# Mutating a minibinder against a Bacillales glyoxalase-family protein

The target is a glyoxalase/fosfomycin resistance/dioxygenase domain-containing protein from Bacillales.

Target sequence: MMAHVKVTTFLSLNGKAQEAISFYQKNLDAKVRFQITNIEIQAKMDPEYTFPESEKDFVSHSVLEIGSSELSIIDDTMDEGTDVVTGNNLSLCLYSSSLAQVTDFYERVTMDKRTKVIIPLGKNFFAEAYAIVKDPFGVIIQFAVQAEGEQR

Starting binder sequence: SEREELEAIIDSLLRQLRRVHDAYPGVMPEAEFRKYLRRVRRFLERVFDENPDDLTMDDIDQLAQRILLFFRKKQRRRARELRRARRRR

Predicted structure:
């Protein structure tokens, strides 16, 4: 019929990928499906190449599972050699039908003092619980309780 | 089959690596490049063989794309270094 199209999210963190992976494992119950560093790839494919020392432990590729979704985290930037620039025009949205689960994830993420709370967790006109934060890596995360059985 | 999909991913990657190699003439000797291609194939085969239940074909395809982008970055850096060396003369 039609080909399957899949959109996935990549975070490019320029040296902070391992820290971010640990943060999401601790605070969002992320499970690492696959992870490999520059030094591991070098040993297998190009043993004569010398990475700059600052890139040796960079994550070349990783795939995390958070609930039913996946998130890829790497260190290389897509536009090569620039610092990470964070903005406000893209965000992740963490849905759950469980108020307890959303509250737990929100509390764990905000326990890190580097997290900026933009909208604290609370009820609003479209959700029983809603929040917006900016995490330590500049990622904007929405938290929302999704009513069971609703389809949008 | 998954083995057939793996071979298709590898073959596509090796063709793309050849195109990058051709775009930066004089950067890497042909014998060194062919050795690199053999190592890339062996690496992806090993990743598949060692992770049969944990990885999807999409994961392997994404890893292949990362390898391609890394190789292009490396060849471009080396080409710039060669140009700088020639300008110093």
């Amino acid at each position: 019929m039609m080909a399957h199209v899949k959109v996935t999210t990549f975070l490019s963190l320029n040296g902070k990928a391992q820290e971010a992976i640990s943060f999401y494992q601790k605070n969002l119950d992320a499970k690492v499906r696959f992870q490999i560093t520059n030094i591991e790839i070098q040993a297998k494919m190009d043993p004569e190449y010398t990475f700059p020392e600052s890139e040796k432990d960079f994550v070349s590729h990783s795939v995390l599972e958070i609930g039913s979704s996946e998130l890829s985290i790497i260190d290389d930037t897509m536009d090569e050699g620039t610092d990470v620039v964070t903005g406000n025009n893209l965000s992740l949205c963490l849905y759950s039908s469980s108020l307890a689960q959303v509250t737990d994830f929100y509390e764990r993420v905000t326990m890190d003092k580097r997290t900026k709370v933009i909208i604290p967790l609370g009820k609003n006109f479209f959700a029983e619980a809603y929040a917006i934060v900016k995490d330590p890596f500049g990622v904007i995360i929405q938290f929302a309780v999704q009513a069971e059985g609703e389809q949008r | 089959s998954e083995r057939e999909e793996l071979e298709a991913i590898i073959d596509s990657l090796l063709r793309q690596l050849r195109r990058v190699h051709d775009a930066y003439p004089g950067v890497m000797p042909e014998a060194e490049f062919r050795k690199y291609l053999r190592r890339v194939r062996r690496f992806l085969e090993r990743v598949f063989d060692e992770n049969p239940d944990d990885l999807t074909m999409d994961d392997i395809d994404q890893l292949a794309q990362r390898i391609l982008l890394f190789f292009r970055k490396k060849q471009r850096r080396r080409a710039r270094e060669l140009r700088r060396a020639r300008r110093r003369r």

All structures here are computed rather than measured, so read every effect on binding as a prediction.

## D58P/K73V

Each design is compared with the reference, the best binder so far, initially the starting sequence. On binder helix 3, Asp58 and Lys73 form salt bridges with target Lys6 and Asp76, respectively. Computationally, the binder carrying D58P/K73V compares unfavorably with the reference and is dropped.

Pro58 has no lasting partner, and Val73 rests against target Glu80. Either lost bridge could be responsible, and proline may also disturb the helix.

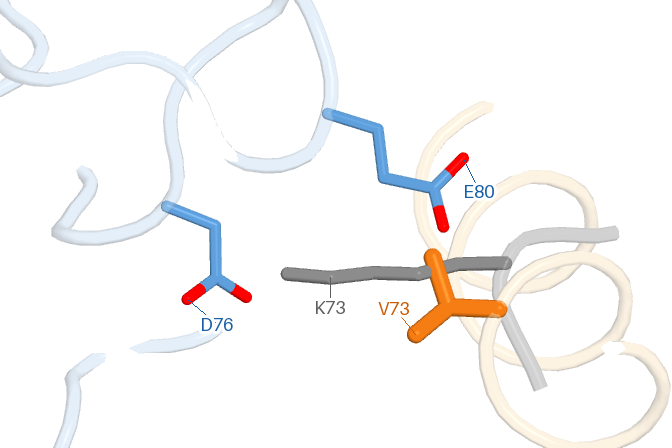
K73V beside target Asp76 and Glu80, with the old side chain gray, the new one orange and target residues blue. Only one of the repeated predictions is pictured each time, with dashes for its possible hydrogen bonds; the text follows the consensus of the predictions, so the two can differ.

## E2D

Binder Glu2, on helix 1, has no persistent target contact. When it comes to E2D, predicted binding stays about where it was, and the reference stands. Aspartate finds no partner either, so shortening this side chain probably matters little.

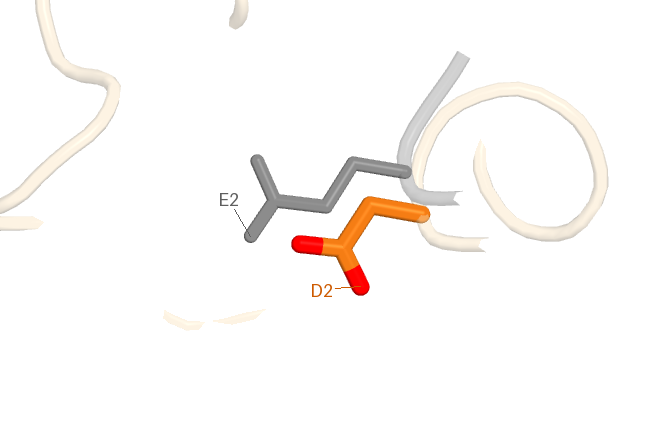
E2D, with no target residue near enough to draw.

## R76N

Arg76 on binder helix 3 pairs with target Glu80. Here R76N keeps modeled binding roughly steady and is not adopted. Asparagine gives up the salt bridge without replacing it, suggesting that this pair contributes little.

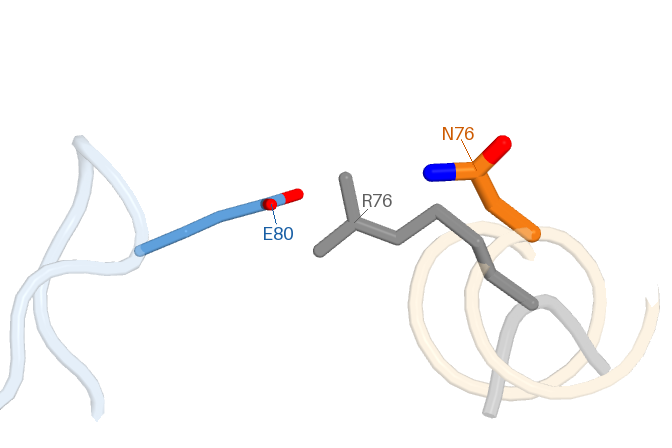
R76N beside target Glu80.

## L55F/Q62Y

Binder loop residue Leu55 touches target Phe34, while Gln62 on helix 3 meets target Phe10 and His61. With L55F/Q62Y, predicted binding goes down, so neither mutation is kept.

Phe55 still reaches Phe34, but Tyr62 retains only His61. Binder Val47 and Leu63 also lose Phe34 and His61, respectively, so the larger rings may crowd their neighbors.

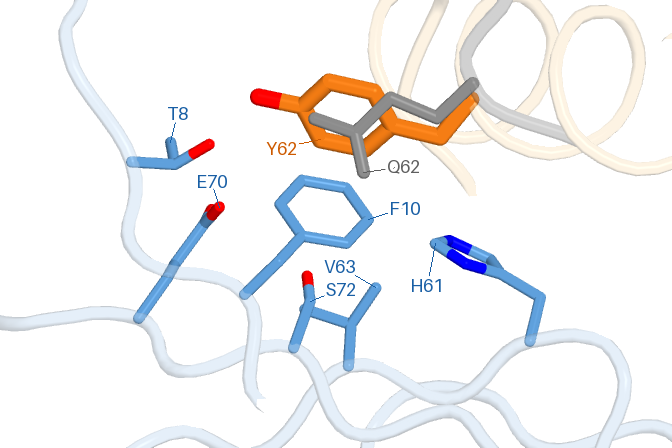
Q62Y among target Thr8, Phe10, His61, Val63, Glu70 and Ser72.

## F43V/K73Y

Phe43 on binder helix 2 lies against target Ile36, Lys44 and Met45, while binder Lys73 bridges to target Asp76. Grafting F43V/K73Y onto the reference leaves its modeled grip essentially unchanged, and the reference stays.

Val43 meets target Ile41 and Met45, and Tyr73 meets target Glu80. Binder Leu63 and Ile67 also reach Ile41, and binder Gln62 gains a hydrogen bond to target His61. This repacking may offset the lost contacts.

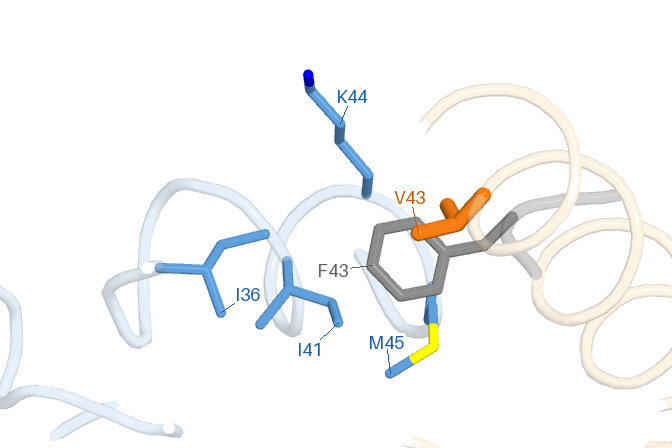
F43V with target Ile36, Ile41, Lys44 and Met45.

## F70I

Phe70 on binder helix 3 contacts target Tyr49 and Phe51. Computationally, the binder carrying F70I binds more favorably and becomes the reference.

Ile70 keeps Phe51 and reaches target Ser60, although binder Arg77 loses its hydrogen bond to Tyr49. A branched hydrophobic side chain may fit this space better than a flat ring, even among aromatic neighbors.

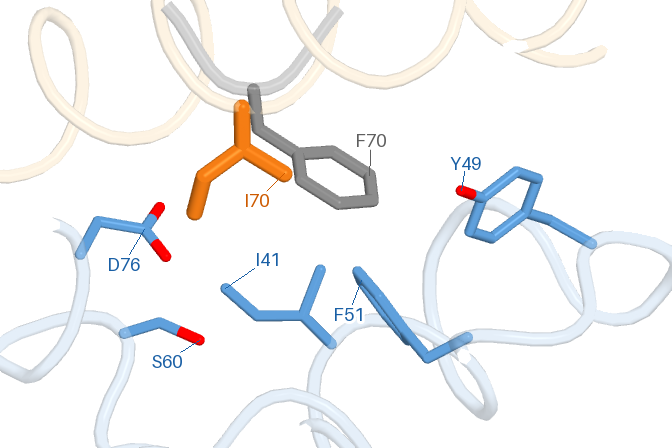
F70I among target Ile41, Tyr49, Phe51, Ser60 and Asp76.

## E32R/K74Q

Glu32 on binder helix 2 sits near two like charges, target Asp46 and Glu48. Lys74 on binder helix 3 bridges to Asp46 and touches target Tyr49 and Phe51. When it comes to E32R/K74Q, predicted binding gets better, and both mutations join the reference.

Arg32 forms salt bridges with both acids, while Gln74 keeps only Tyr49. Turning repulsion into attraction is a plausible explanation, but neither mutation is tested alone.

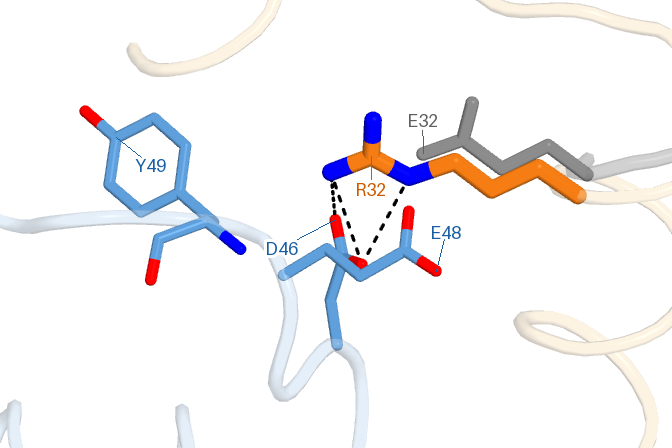
E32R beside target Asp46, Glu48 and Tyr49.

## R39Y

Arg39 on binder helix 2 lies along target Lys44, Met45 and Pro47. Here R39Y lowers predicted binding and is set aside. Tyr39 keeps Met45 and Pro47 but misses Lys44, perhaps because a rigid ring follows this surface less well than arginine's flexible chain.

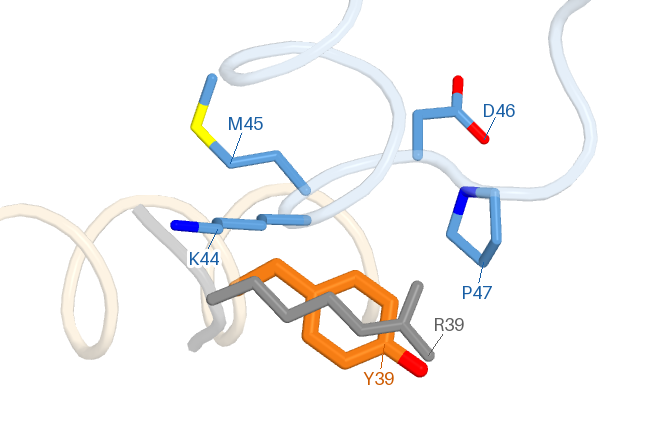
R39Y with target Lys44, Met45, Asp46 and Pro47.

## K73Y

Binder Lys73 still pairs with target Asp76. With K73Y alone, computed binding goes down sharply, so lysine stays.

Tyr73 only grazes target Glu80, and binder Arg78 loses target Asp46 and Tyr49. The missing salt bridges probably matter. The earlier tolerance of K73Y may reflect the repacking seen alongside F43V, or the different reference.

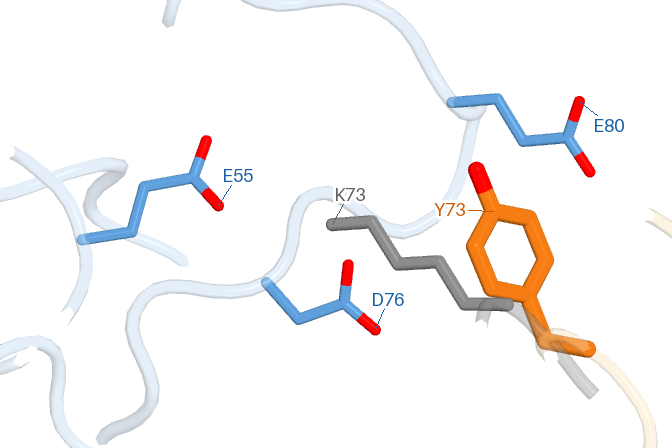
K73Y near target Glu55, Asp76 and Glu80.

## R39V/L55Q

Binder Arg39 spans target Lys44, Met45 and Pro47, and binder Leu55 now touches target Arg33 and Phe34. Grafting R39V/L55Q onto the reference greatly loosens its predicted grip, and both are discarded.

Val39 retains only Met45 and Gln55 only Arg33, while binder Arg66 loses its polar links to target Ser60 and Asp76. Reduced nonpolar packing at either site could contribute.

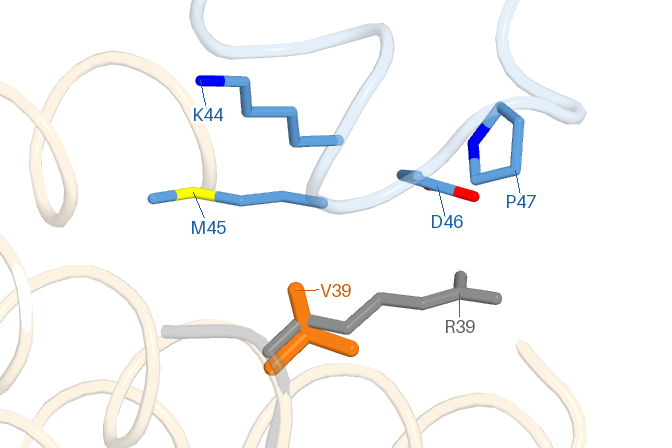
R39V with target Lys44, Met45, Asp46 and Pro47.

## F43D/Q62A

Binder Phe43 covers target Ile36, Lys44 and Met45, and binder Gln62 touches target Phe10. Computationally, the binder carrying F43D/Q62A binds far less favorably, leaving the reference in place.

Asp43 keeps only Met45, and Ala62 just brushes target His61. Placing a charge against a largely nonpolar patch is probably costly, though its effect cannot be separated from that of trimming Gln62.

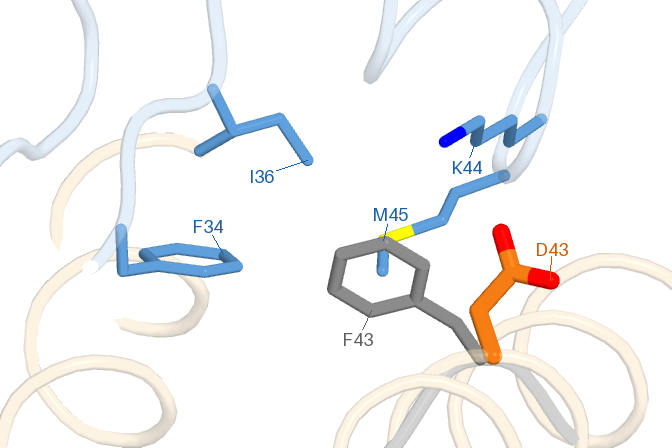
F43D among target Phe34, Ile36, Lys44 and Met45.

## R32K/R78E

Binder Arg32 bridges to target Asp46 and Glu48, while Arg78 on helix 3 bridges to Asp46 and touches target Tyr49. When it comes to R32K/R78E, modeled binding gets worse, and both arginines stay.

Lys32 preserves the bridges but no longer packs against Glu48, and Glu78 keeps only Tyr49. This acidic target loop likely prefers more positive charge than the pair supplies.

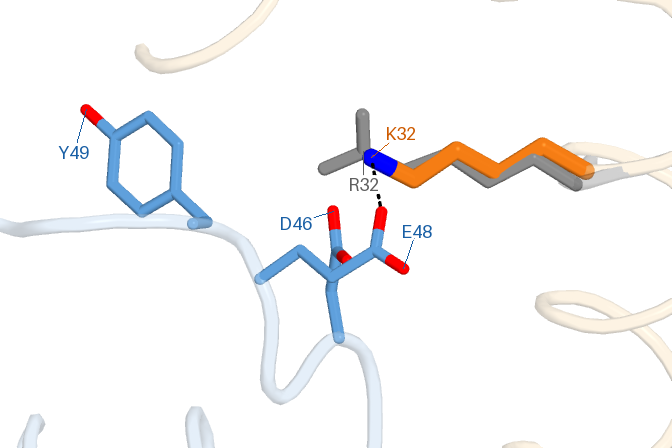
R32K beside target Asp46, Glu48 and Tyr49.

## R66E/R78E

Arg66 on binder helix 3 hydrogen-bonds to the target's Ser60 backbone, touches its His61 and pairs with its Asp76. Binder Arg78 holds target Asp46 and Tyr49. Here R66E/R78E lowers predicted binding and is not retained.

The binder shifts, bringing Glu66 against target Phe34, His61 and Val63, with a hydrogen bond to His61. Glu78 faces the like charge of Asp46. The new contacts apparently fail to repay the lost salt bridges.

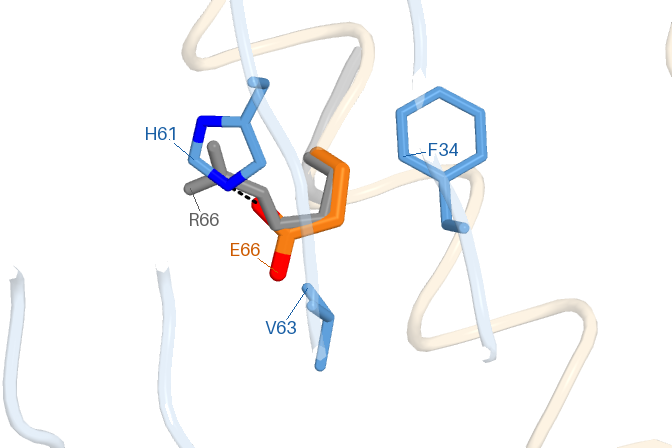
R66E with target Phe34, His61 and Val63, the old binder overlaid on the new pose.

## R76V

Binder Arg76 still bridges to target Glu80. With R76V, computed binding more or less stays put, as does the reference. Valine makes no lasting contact, supporting the earlier inference that this bridge is dispensable.

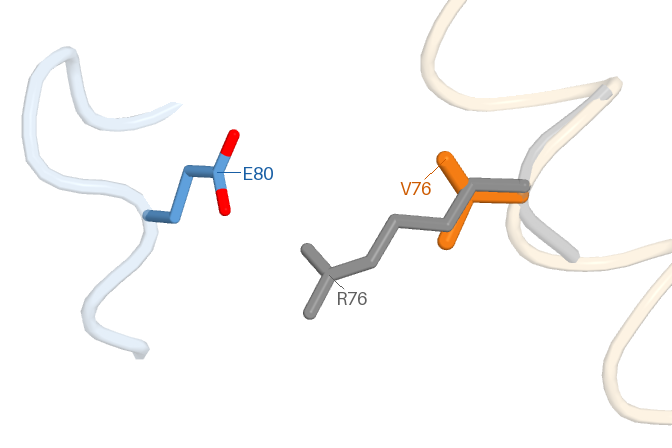
R76V beside target Glu80.

## I70V/R72M

On binder helix 3, Ile70 touches target Ser60, while Arg72 has no regular partner. Grafting I70V/R72M onto the reference loosens its predicted grip, so both are dropped.

Val70 only skims target Asp76, and Met72 stays unengaged. Valine may be too short to fill the space, though R72M could contribute by removing a positive charge.

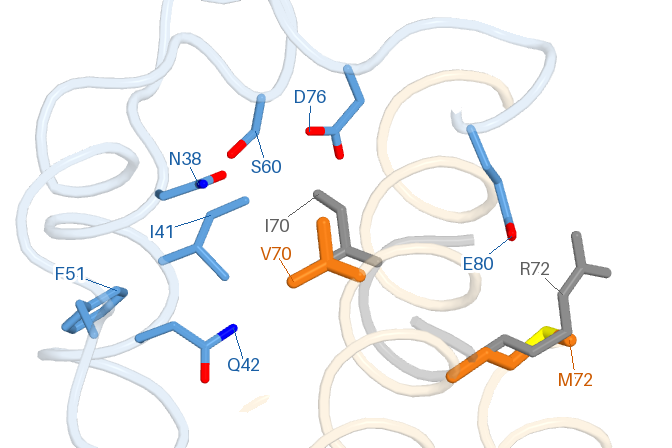
I70V/R72M with target residues including Phe51, Ser60, Asp76 and Glu80.

## L55Y/D59E

Binder Leu55 rests on target Arg33 and Phe34. Asp59 on binder helix 3 bridges to Arg33 but sits near the like charge of target Glu70. Computationally, the binder carrying L55Y/D59E compares very unfavorably with the reference and is discarded.

Tyr55 touches Phe34 and hydrogen-bonds to the Arg33 backbone, while Glu59 keeps both the bridge and the repulsion. Binder Val47 loses Phe34 and binder Arg66 loses target Asp76, suggesting that the added bulk unsettles the interface.

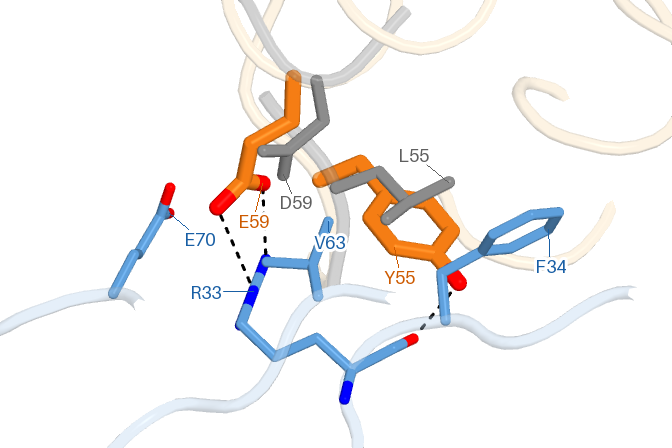
L55Y/D59E with target Arg33, Phe34, Val63 and Glu70.

## R39I

Binder Arg39 again starts against target Lys44, Met45 and Pro47. When it comes to R39I, predicted binding gets much worse, and arginine remains.

Like valine, isoleucine reaches only Met45, and several distant contacts disappear. Short, branched side chains seem unable to span this surface, whereas tyrosine, which costs less, still reaches Pro47.

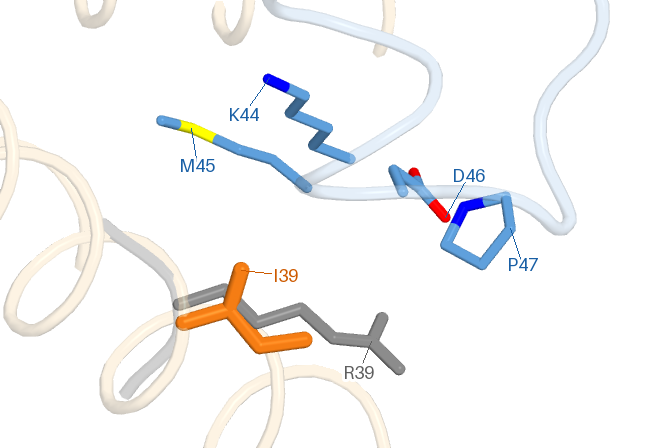
R39I with target Lys44, Met45, Asp46 and Pro47.

## D59N

Binder Asp59 is attracted to target Arg33 and repelled by target Glu70. Here D59N raises predicted binding and is carried forward.

Asn59 gives up the salt bridge but hydrogen-bonds to Glu70, and binder Arg66 adds a contact with target Ile74. A neutral amide of similar size likely turns an unfavorable neighbor into a partner without crowding it.

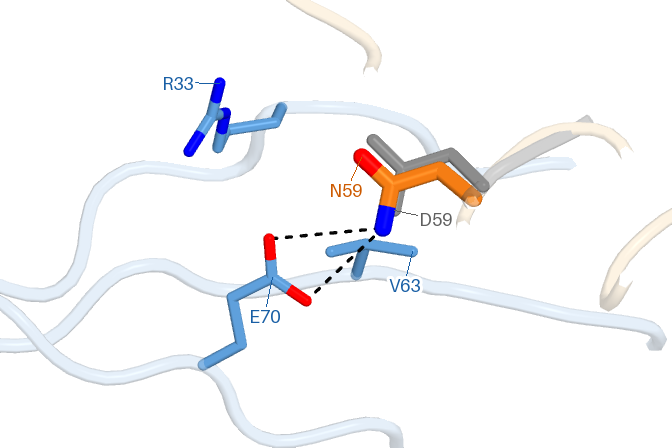
D59N beside target Arg33, Val63 and Glu70.

## E32R/D59N/F70I/K74Q

The best design combines these four mutations. It is predicted to bind far better than the starting binder, with a confidently modeled interface.

Final binder sequence: SEREELEAIIDSLLRQLRRVHDAYPGVMPEARFRKYLRRVRRFLERVFDENPDDLTMDNIDQLAQRILLIFRKQQRRRARELRRARRRR

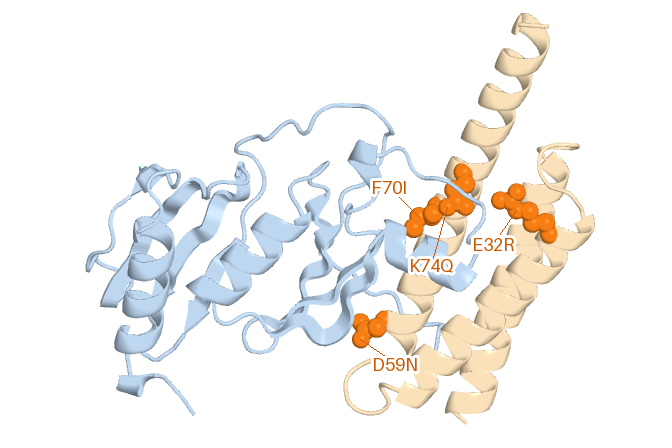
The final complex, with the target pale blue, the binder pale orange and the mutated side chains as orange spheres.

## What this target wants from a binder

The predictions favor an interface carried by binder helices 2 and 3 and the loop between them. Binder Tyr36, Val40, Phe43 and Ile67 supply nonpolar packing around target Met45, while binder Val47, Leu55 and Leu63 cover target Phe34. Shape appears to matter: binder position 39 does best with long, flexible arginine, and position 70 with medium-sized isoleucine.

The models also favor positive charge opposite the target's acidic loops, with binder Arg32 and Arg78 facing target Asp46, and binder Arg66 and Lys73 facing target Asp76. Beside target Glu70, they prefer neutral asparagine at binder position 59, even at the price of a salt bridge. Binder positions 2 and 76 tolerate the replacements tried.

The predictions argue against short, branched residues at binder position 39 and against acids facing target acids. Less certainly, because these mutations come in pairs, they disfavor a negative charge at binder position 43 and aromatic or polar replacements for its Leu55.